# Design review: a minibinder against an Alteromonas aestuariivivens HPt domain-containing protein

Target sequence: MLKQESTLKMAYVDRGFGLKQLNGDSQLQIRLFKKFHKEYITLEDDLRQCIQSGNYSRAHGYVHTLKGVCANLGCHTLFRLSDLLQTQLLSEQVEAETLKSFIDALDGTLKEINRLVCA

Starting binder, 66 residues: SLEEQLHALEPLFNLLMRVDAEELDGEAAARRYRRLKREFDRIARRAREIGEAPSPSEIVALVQNG

Backbone model:
């Protein structure tokens, strides 16, 4: 029985799914996670600024791109919330609850990815 | 759907290219991006013709082996 470690079970990042999508290349997976973290660590602030200024088109672009990356890296919760949020951005009717849930998932995903890349 | 699957693959391709470009100067990186983007677009076009999206692994192989 393997000892459970803090990075073995993740609420937001499905490591097995992501690794399988990358043909088992764990070094590539880590490099992609590093890029993900660097790209999206500022997303909450950028997204809030876009919504506050009424630039829903730019906000949608950020979320649409994120959704696609999540689908491939195994970030399933963030994927589902990105899908919901992008729909609301297109209608320019963003629900506070949806935005909050999205930001919570983004933060959780970034924290789990940081643990994976710092191990 | 096919179009949703294809739209998800382009961000993956771009992320892979950014990782790959870290080892190149800007002009070499631009040339490689243009070449591999043409190949990615050809793969996407073929996927539409046959009705089947490429796997993420095929996109990884394109960037790693191209």
């Amino acid at each position: 029985m393997l000892k459970q470690e803090s990075t073995l079970k993740m609420a937001y990042v499905d490591r097995g799914f992501g690794l399988k999508q990358l043909n088992g290349d764990s070094q590539l997976q880590i490099r992609l996670f590093k890029k993900f973290h660097k790209e999206y660590i500022t997303l909450e602030d950028d997204l809030r600024q876009c919504i506050q200024s009424g630039n829903y088109s730019r906000a949608h672009g950020y979320v649409h791109t994120l959704k696609g990356v999540c689908a491939n890296l195994g970030c399933h919760t963030l994927f589902r919330l990105s899908d919901l949020l992008q729909t609301q951005l297109l209608s320019e009717q963003v629900e506070a609850e949806t935005l909050k849930s999205f930001i919570d998932a983004l933060d959780g995903t970034l924290k789990e990815i940081n643990r994976l890349v710092c191990a | 759907s096919l179009e949703e699957q294809l739209h998800a693959l382009e961000p993956l391709f771009n992320l892979l290219m950014r990782v790959d470009a870290e080892e190149l100067d800007g002009e070499a990186a631009a040339r490689r991006y243009r070449r591999l983007k043409r190949e990615f677009d050809r793969i996407a076009r073929r996927a539409r013709e046959i009705g089947e999206a490429p796997s993420p692994s095929e996109i990884v192989a394109l960037v790693q082996n191209g």

The site lay mostly on the target's helices. In the starting design, binder helix 1 supplied most of the contacts. Its A8, P11 and L12 sat against the target stretch carrying T65, G68 and N72, while L15, L16 and V19 covered target L28, R31, L32 and K35. Binder R18 and E22 formed salt bridges with target E39 and K35, respectively. From binder helix 3, P56 rested on target Q21, V60 met target L22, and Q64 hydrogen-bonded to target D25.

Nothing was measured in a lab: all structures and outcomes came from computational prediction. Each variant was made from the best design so far and compared with it.

## Helix 1 and positions outside the interface

L9A left predicted affinity about the same and was not kept. Binder L9, on helix 1, had only grazed target N72, which suggests it contributed little. The variant could not be placed reliably on the target, however, so that reading remained tentative.

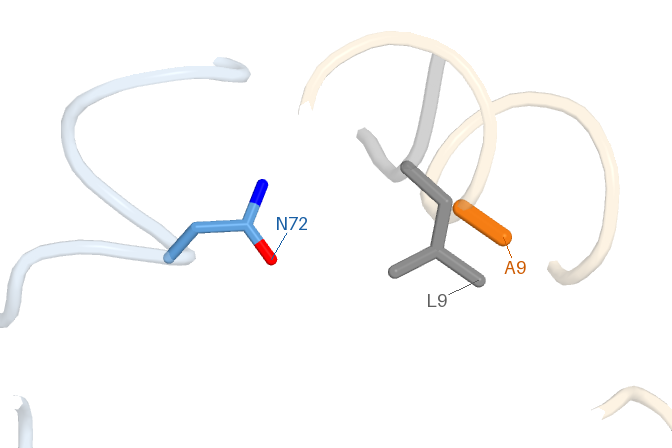
Binder mutation L9A near target N72, with the old side chain in gray, the new one in orange and the target in blue. Each close-up shows one of several predicted models, with close polar atoms joined by dashes; the text goes by what most predictions agree on, which may be fewer bonds.

D20A brought a predicted gain and was carried forward. Neither aspartate nor alanine at this helix 1 position made a lasting contact with the target, so the contacts did not explain the result. Alanine favors helices more than aspartate does and may have steadied the segment carrying binder L16 and V19.

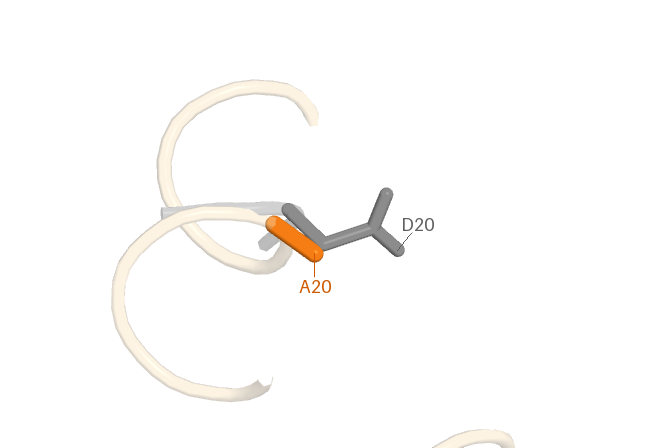
Binder mutation D20A, with no target residue close enough to be drawn.

With V19Y+P56Y, predicted affinity was far lower, and the pair was dropped. Binder V19 had nestled against target R31, L32 and K35, with a backbone hydrogen bond to R31, while P56 on helix 3 had met target Q21. The variant had no dependable binding mode. Either tyrosine might have been too large for its place, but their effects could not be separated.

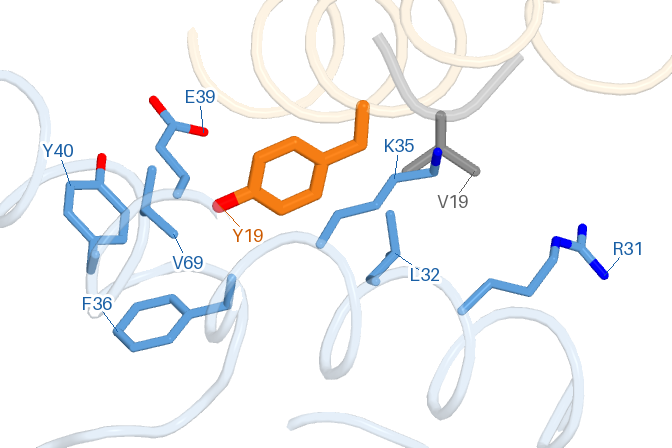
Binder mutation V19Y among target residues including R31, L32, K35 and F36.

R46K made no appreciable difference in silico, leaving the D20A design as the best so far. This position on binder helix 2 engaged the target with neither side chain, and the exchange preserved the positive charge, so there was little to disturb.

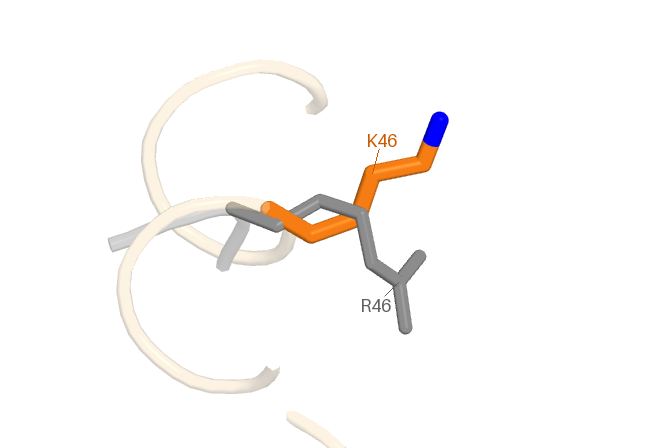
Binder mutation R46K, with no target residue within drawing range.

## Helix 1 opposite target H64, K35 and E39

R18W underperformed in silico and was set aside. Binder R18 had lain against target E39 and formed a salt bridge with it. Tryptophan still touched E39 and also reached target K35, but it offered a bulky, neutral ring to a charged patch, probably a poorer match.

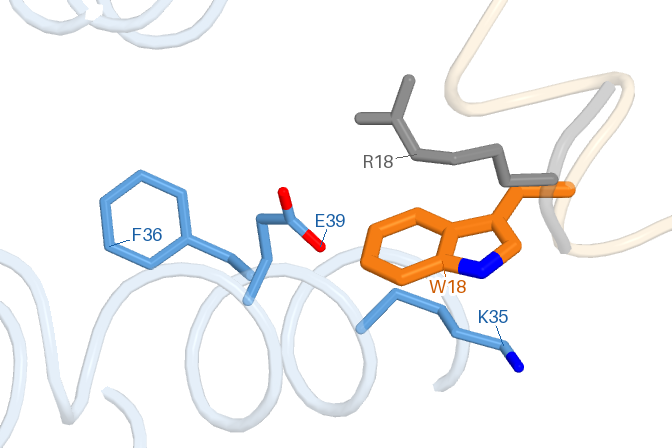
Binder mutation R18W beside target K35, F36 and E39.

H7I+E22K produced a large predicted loss and was discarded. Binder H7 had only brushed target H64, whereas binder E22 had formed a salt bridge with target K35. No reliable complex emerged for the variant. Turning an attractive charge pair into two neighboring lysines was a plausible cause, although H7I could have contributed.

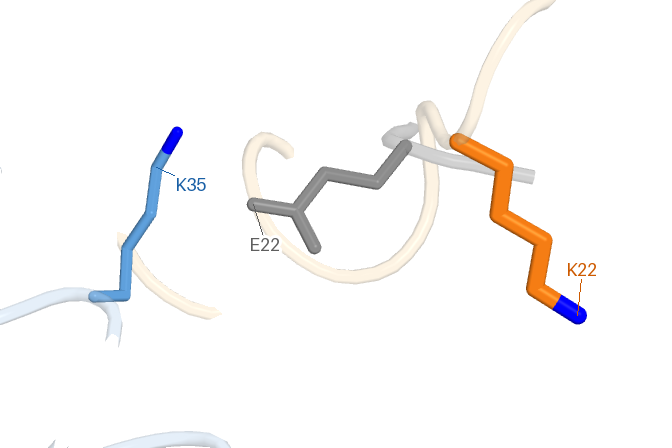
Binder mutation E22K opposite target K35.

Predicted affinity was lower with R18Y, so arginine stayed. The tyrosine leaned on target K35 in place of the arginine's contact and salt bridge with target E39. Nearby, binder L15 lost its contact with target L32, hinting that the ring unsettled the adjacent hydrophobic packing.

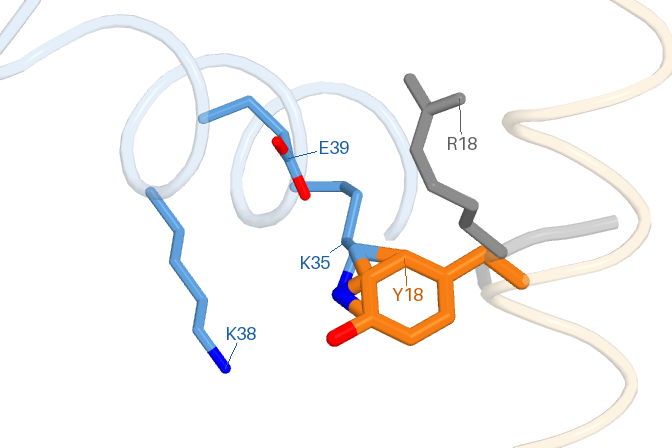
Binder mutation R18Y with target K35, K38 and E39.

R18A came out about level with the best design so far and was not adopted. Alanine gave up the salt bridge to target E39 and touched target K35, while binder E22 gained packing against K35 and a salt bridge to target R31. The E39 bridge therefore appeared dispensable, perhaps because E22 could compensate. Taken together, the variants at position 18 suggested that aromatic bulk was harder to accommodate than the loss of charge.

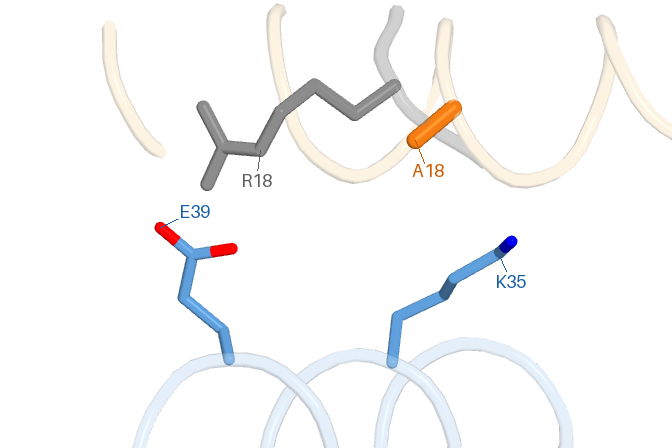
Binder mutation R18A next to target K35 and E39.

## Helices 1 and 3 around target Q21, L28 and L32

L16Y underperformed by a wide margin in silico and was not retained. Binder L16, on helix 1, had fitted against target L28 and L32, and with tyrosine there the binder's placement became uncertain. A longer, rigid side chain with a polar tip probably suited this leucine surface poorly.

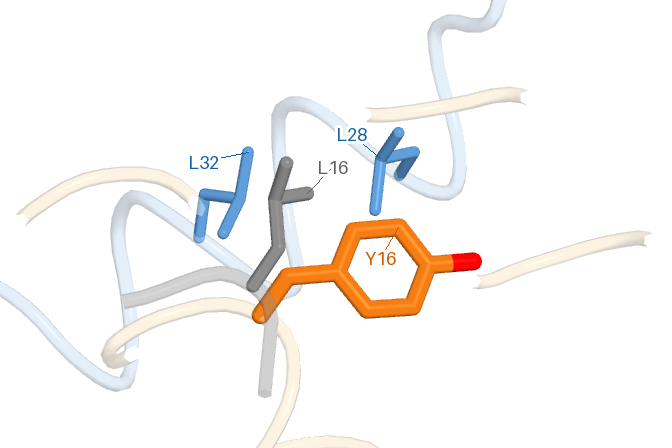
Binder mutation L16Y facing target L28 and L32.

For L16W+S57L, the result was a large predicted loss, and neither mutation was kept. Binder S57, on helix 3, had made only glancing contact with target Q21 and N23, while L16 had covered the two target leucines. The new contacts could not be assigned with confidence. Given L16Y, an oversized ring at position 16 may have been enough to cause the loss, though this did not clear S57L.

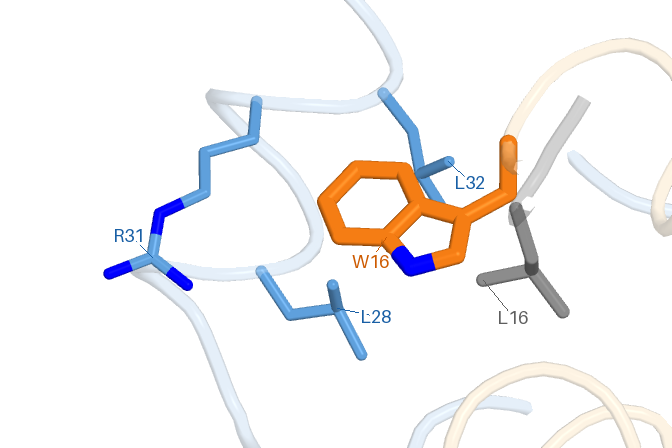
Binder mutation L16W near target L28, R31 and L32.

V60A+Q64M raised predicted affinity, and both mutations joined D20A. On binder helix 3, V60 had packed against target L22, whereas alanine only skimmed target L28. Methionine at 64 exchanged a hydrogen bond to target D25 for hydrophobic contact with L28. Binder S57 also gained contact with target L22 and a backbone-to-backbone hydrogen bond with target Q21. The smaller residue at 60 may have let the helix settle as methionine found a nonpolar partner, but neither mutation was tested alone.

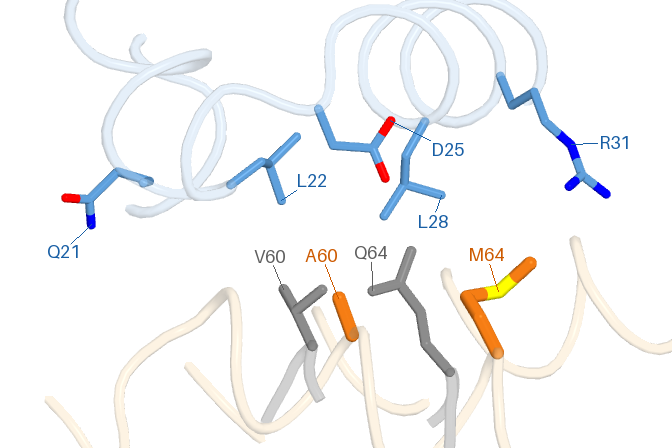
Binder mutations V60A+Q64M with target Q21, L22, D25, L28 and R31.

P56N sharply lowered predicted affinity and was dropped. Binder P56 had rested against target Q21, and the asparagine variant yielded no trustworthy bound structure. Proline offers a compact ring and restricts the backbone near the start of helix 3. Losing those features could explain this result and might also have contributed in V19Y+P56Y.

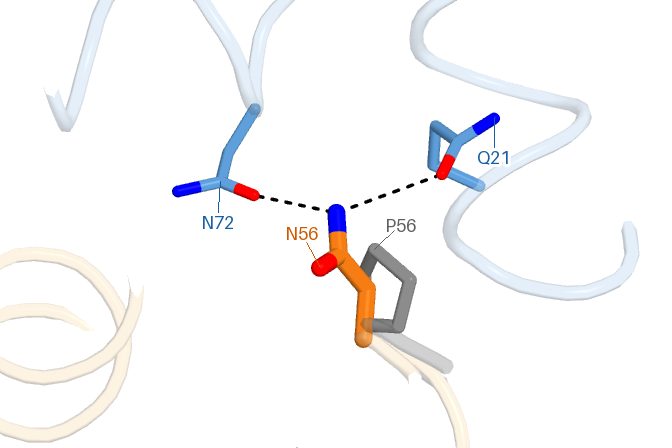
Binder mutation P56N near target Q21 and N72.

S57R fell far below the best design so far in silico, so serine remained. Arginine preserved the backbone hydrogen bond with target Q21 but lay against target N23 instead of L22, and binder V19 lost its contact with target K35. A small side chain seemed preferable where the two backbones met, a reading also compatible with L16W+S57L.

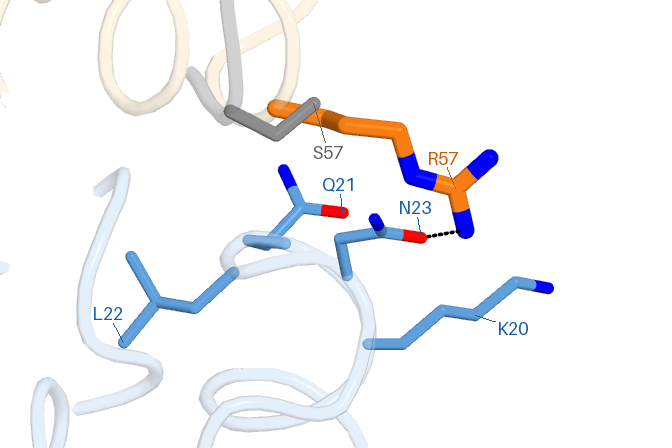
Binder mutation S57R alongside target K20, Q21, L22 and N23.

## Helix 1 along target L32, K35 and H64 to N72

A8E outperformed the best design so far in silico and was carried forward. Like alanine, the glutamate touched target G68 and made a backbone hydrogen bond to target N72, but it also reached target A71. The longer side chain probably covered more of the shallow surface formed by these small residues. No salt bridge appeared for it, leaving the role of its charge open.

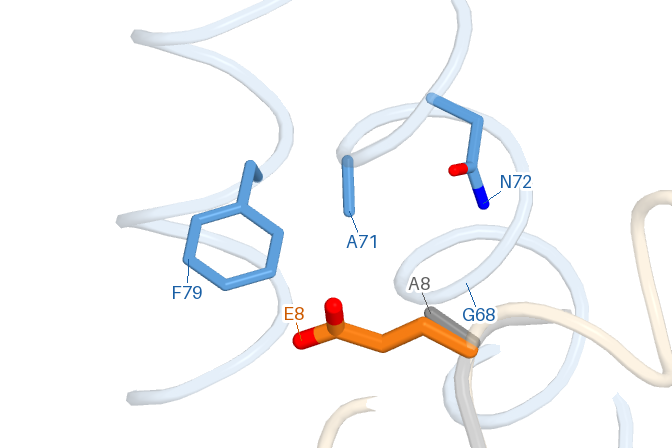
Binder mutation A8E with target G68, A71, N72 and F79.

A large predicted loss followed from L15I, which was not kept. Binder L15 had contacted target L32, K35 and V69; isoleucine held the first two but met F36 in place of V69. Binder S57 lost contact with target L22, although binder E22 gained a salt bridge to target R31 and packing against K35. Isoleucine branches closer to the backbone and favors helices less than leucine, so the position apparently depended on shape as well as hydrophobicity.

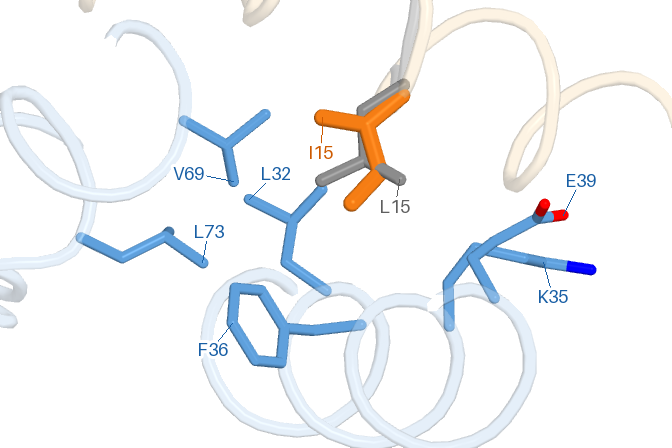
Binder mutation L15I among target residues including L32, K35, F36 and V69.

Predicted affinity was higher with P11A+N14E, and both were retained. Binder P11 had sat against target T65 and G68, whereas alanine sat against G68 and V69. Position 14 had no persistent target contact before or after. Binder H7 now packed against target H64 and hydrogen-bonded to its backbone, while binder E8, L15 and S57 lost contact with target G68, V69 and L22, respectively. Removing a proline from within helix 1 may have regularized it, but the share due to N14E was unknown.

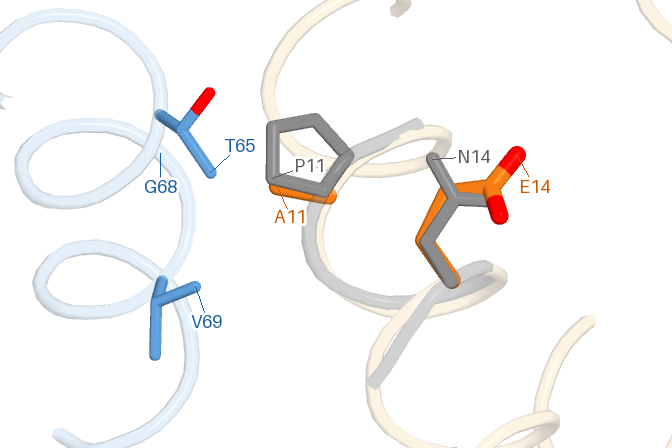
Binder mutations P11A+N14E, shown with target T65, G68 and V69.

E8R+E22D gave much lower predicted affinity and was discarded. The mutated residues kept their contacts: binder R8 still met target A71 and made the backbone hydrogen bond to N72, and binder D22 still paired with target K35. Elsewhere, binder A11 lost contact with target V69, and binder S57 lost its backbone bond to target Q21. The reversed charge at 8 or the shorter reach at 22 may have shifted the binder, but the contacts did not show which.

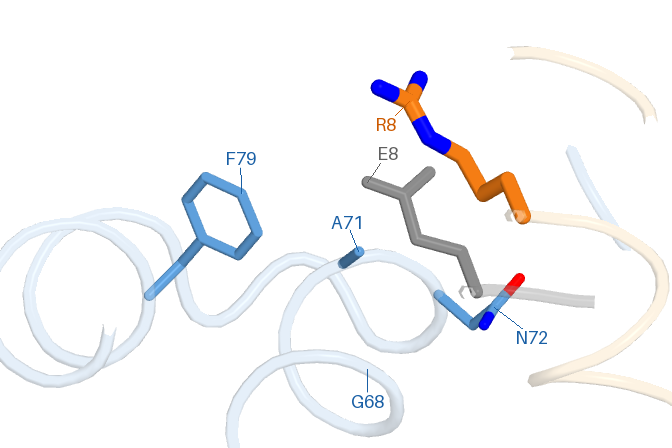
Binder mutation E8R beside target G68, A71, N72 and F79.

Q5R yielded a predicted gain and became part of the best design so far. Binder Q5 had made no consistent contact, whereas the longer arginine hydrogen-bonded to target N72. Further along the helix, binder E8 regained target G68, binder R18 touched target K35, and binder E22 added a salt bridge to target R31. The new bond may have helped seat helix 1 along its length.

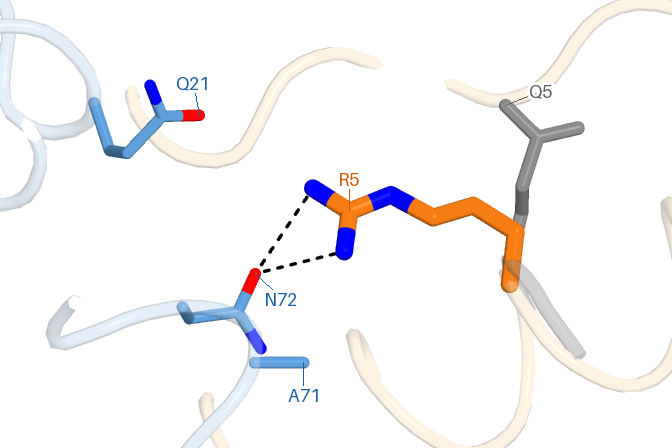
Binder mutation Q5R near target Q21, A71 and N72.

H7F+A11L underperformed in silico and was not adopted. Phenylalanine stayed against target H64 but lacked the histidine's hydrogen bonds to that residue. Leucine at 11 added target T65 to the contacts with G68 and V69. Meanwhile, binder E4 lost a salt bridge to target K67, R5 its hydrogen bond to target N72, and E8 its contact with target G68. The missing histidine bonds, extra bulk lifting this end of the helix, or both could have been responsible.

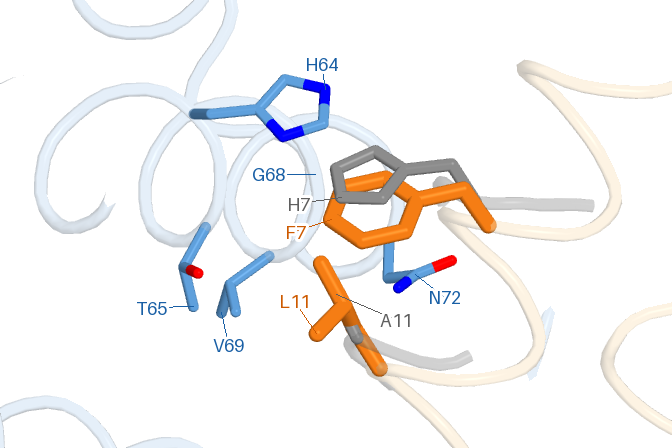
Binder mutations H7F+A11L with target H64, T65, G68, V69 and N72.

## The whole interface

The best design overall was Q5R+A8E+P11A+N14E+D20A+V60A+Q64M. Its predicted affinity was far higher than that of the starting design, and its interface was modelled with confidence.

Final binder sequence: SLEERLHELEALFELLMRVAAEELDGEAAARRYRRLKREFDRIARRAREIGEAPSPSEIAALVMNG

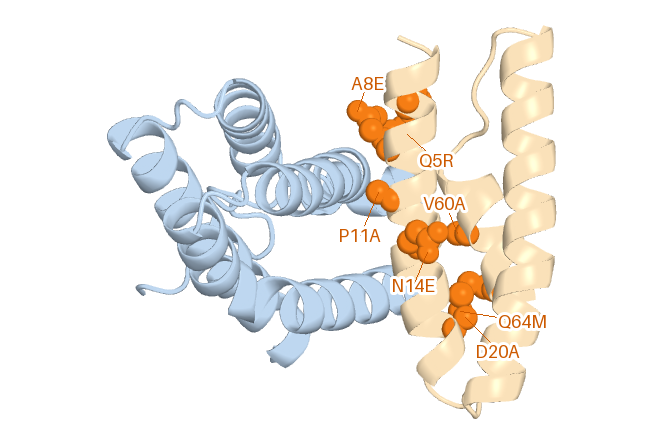
The final complex, with the target in pale blue, the binder in pale orange and the side chains that differ from the start as orange spheres.

The predictions favored an aliphatic center on binder helix 1, with L15, L16 and V19 covering target L28, R31, L32 and K35. Leucine was preferred to isoleucine at 15 and to tyrosine at 16. Beside this center, binder E22 paired with target R31 and K35, and both variants that replaced it fared much worse, though each carried another mutation. Binder position 18 accepted arginine or alanine.

Toward the start of helix 1, the favored binder combined polar side chains with a small one: E4 for target K67, R5 for target N72, H7 for target H64, E8 over target G68 and A71, and A11 against target G68 and V69. Binder L12 also rested on target N72. On helix 3, the predictions favored P56 and a small S57 at target Q21, with A60 and M64 together near target L28. Away from the contacts, alanine was preferred to aspartate at binder position 20. Among the gains, only those at 5, 8 and 20 were isolated.

The predictions argued against aromatic rings at binder positions 16 and 18, isoleucine at 15, asparagine at 56 and arginine at 57. On the weaker evidence of paired mutations, they also discouraged added bulk at 11, 19 and 56, a positive charge at 8, and replacing H7 or E22.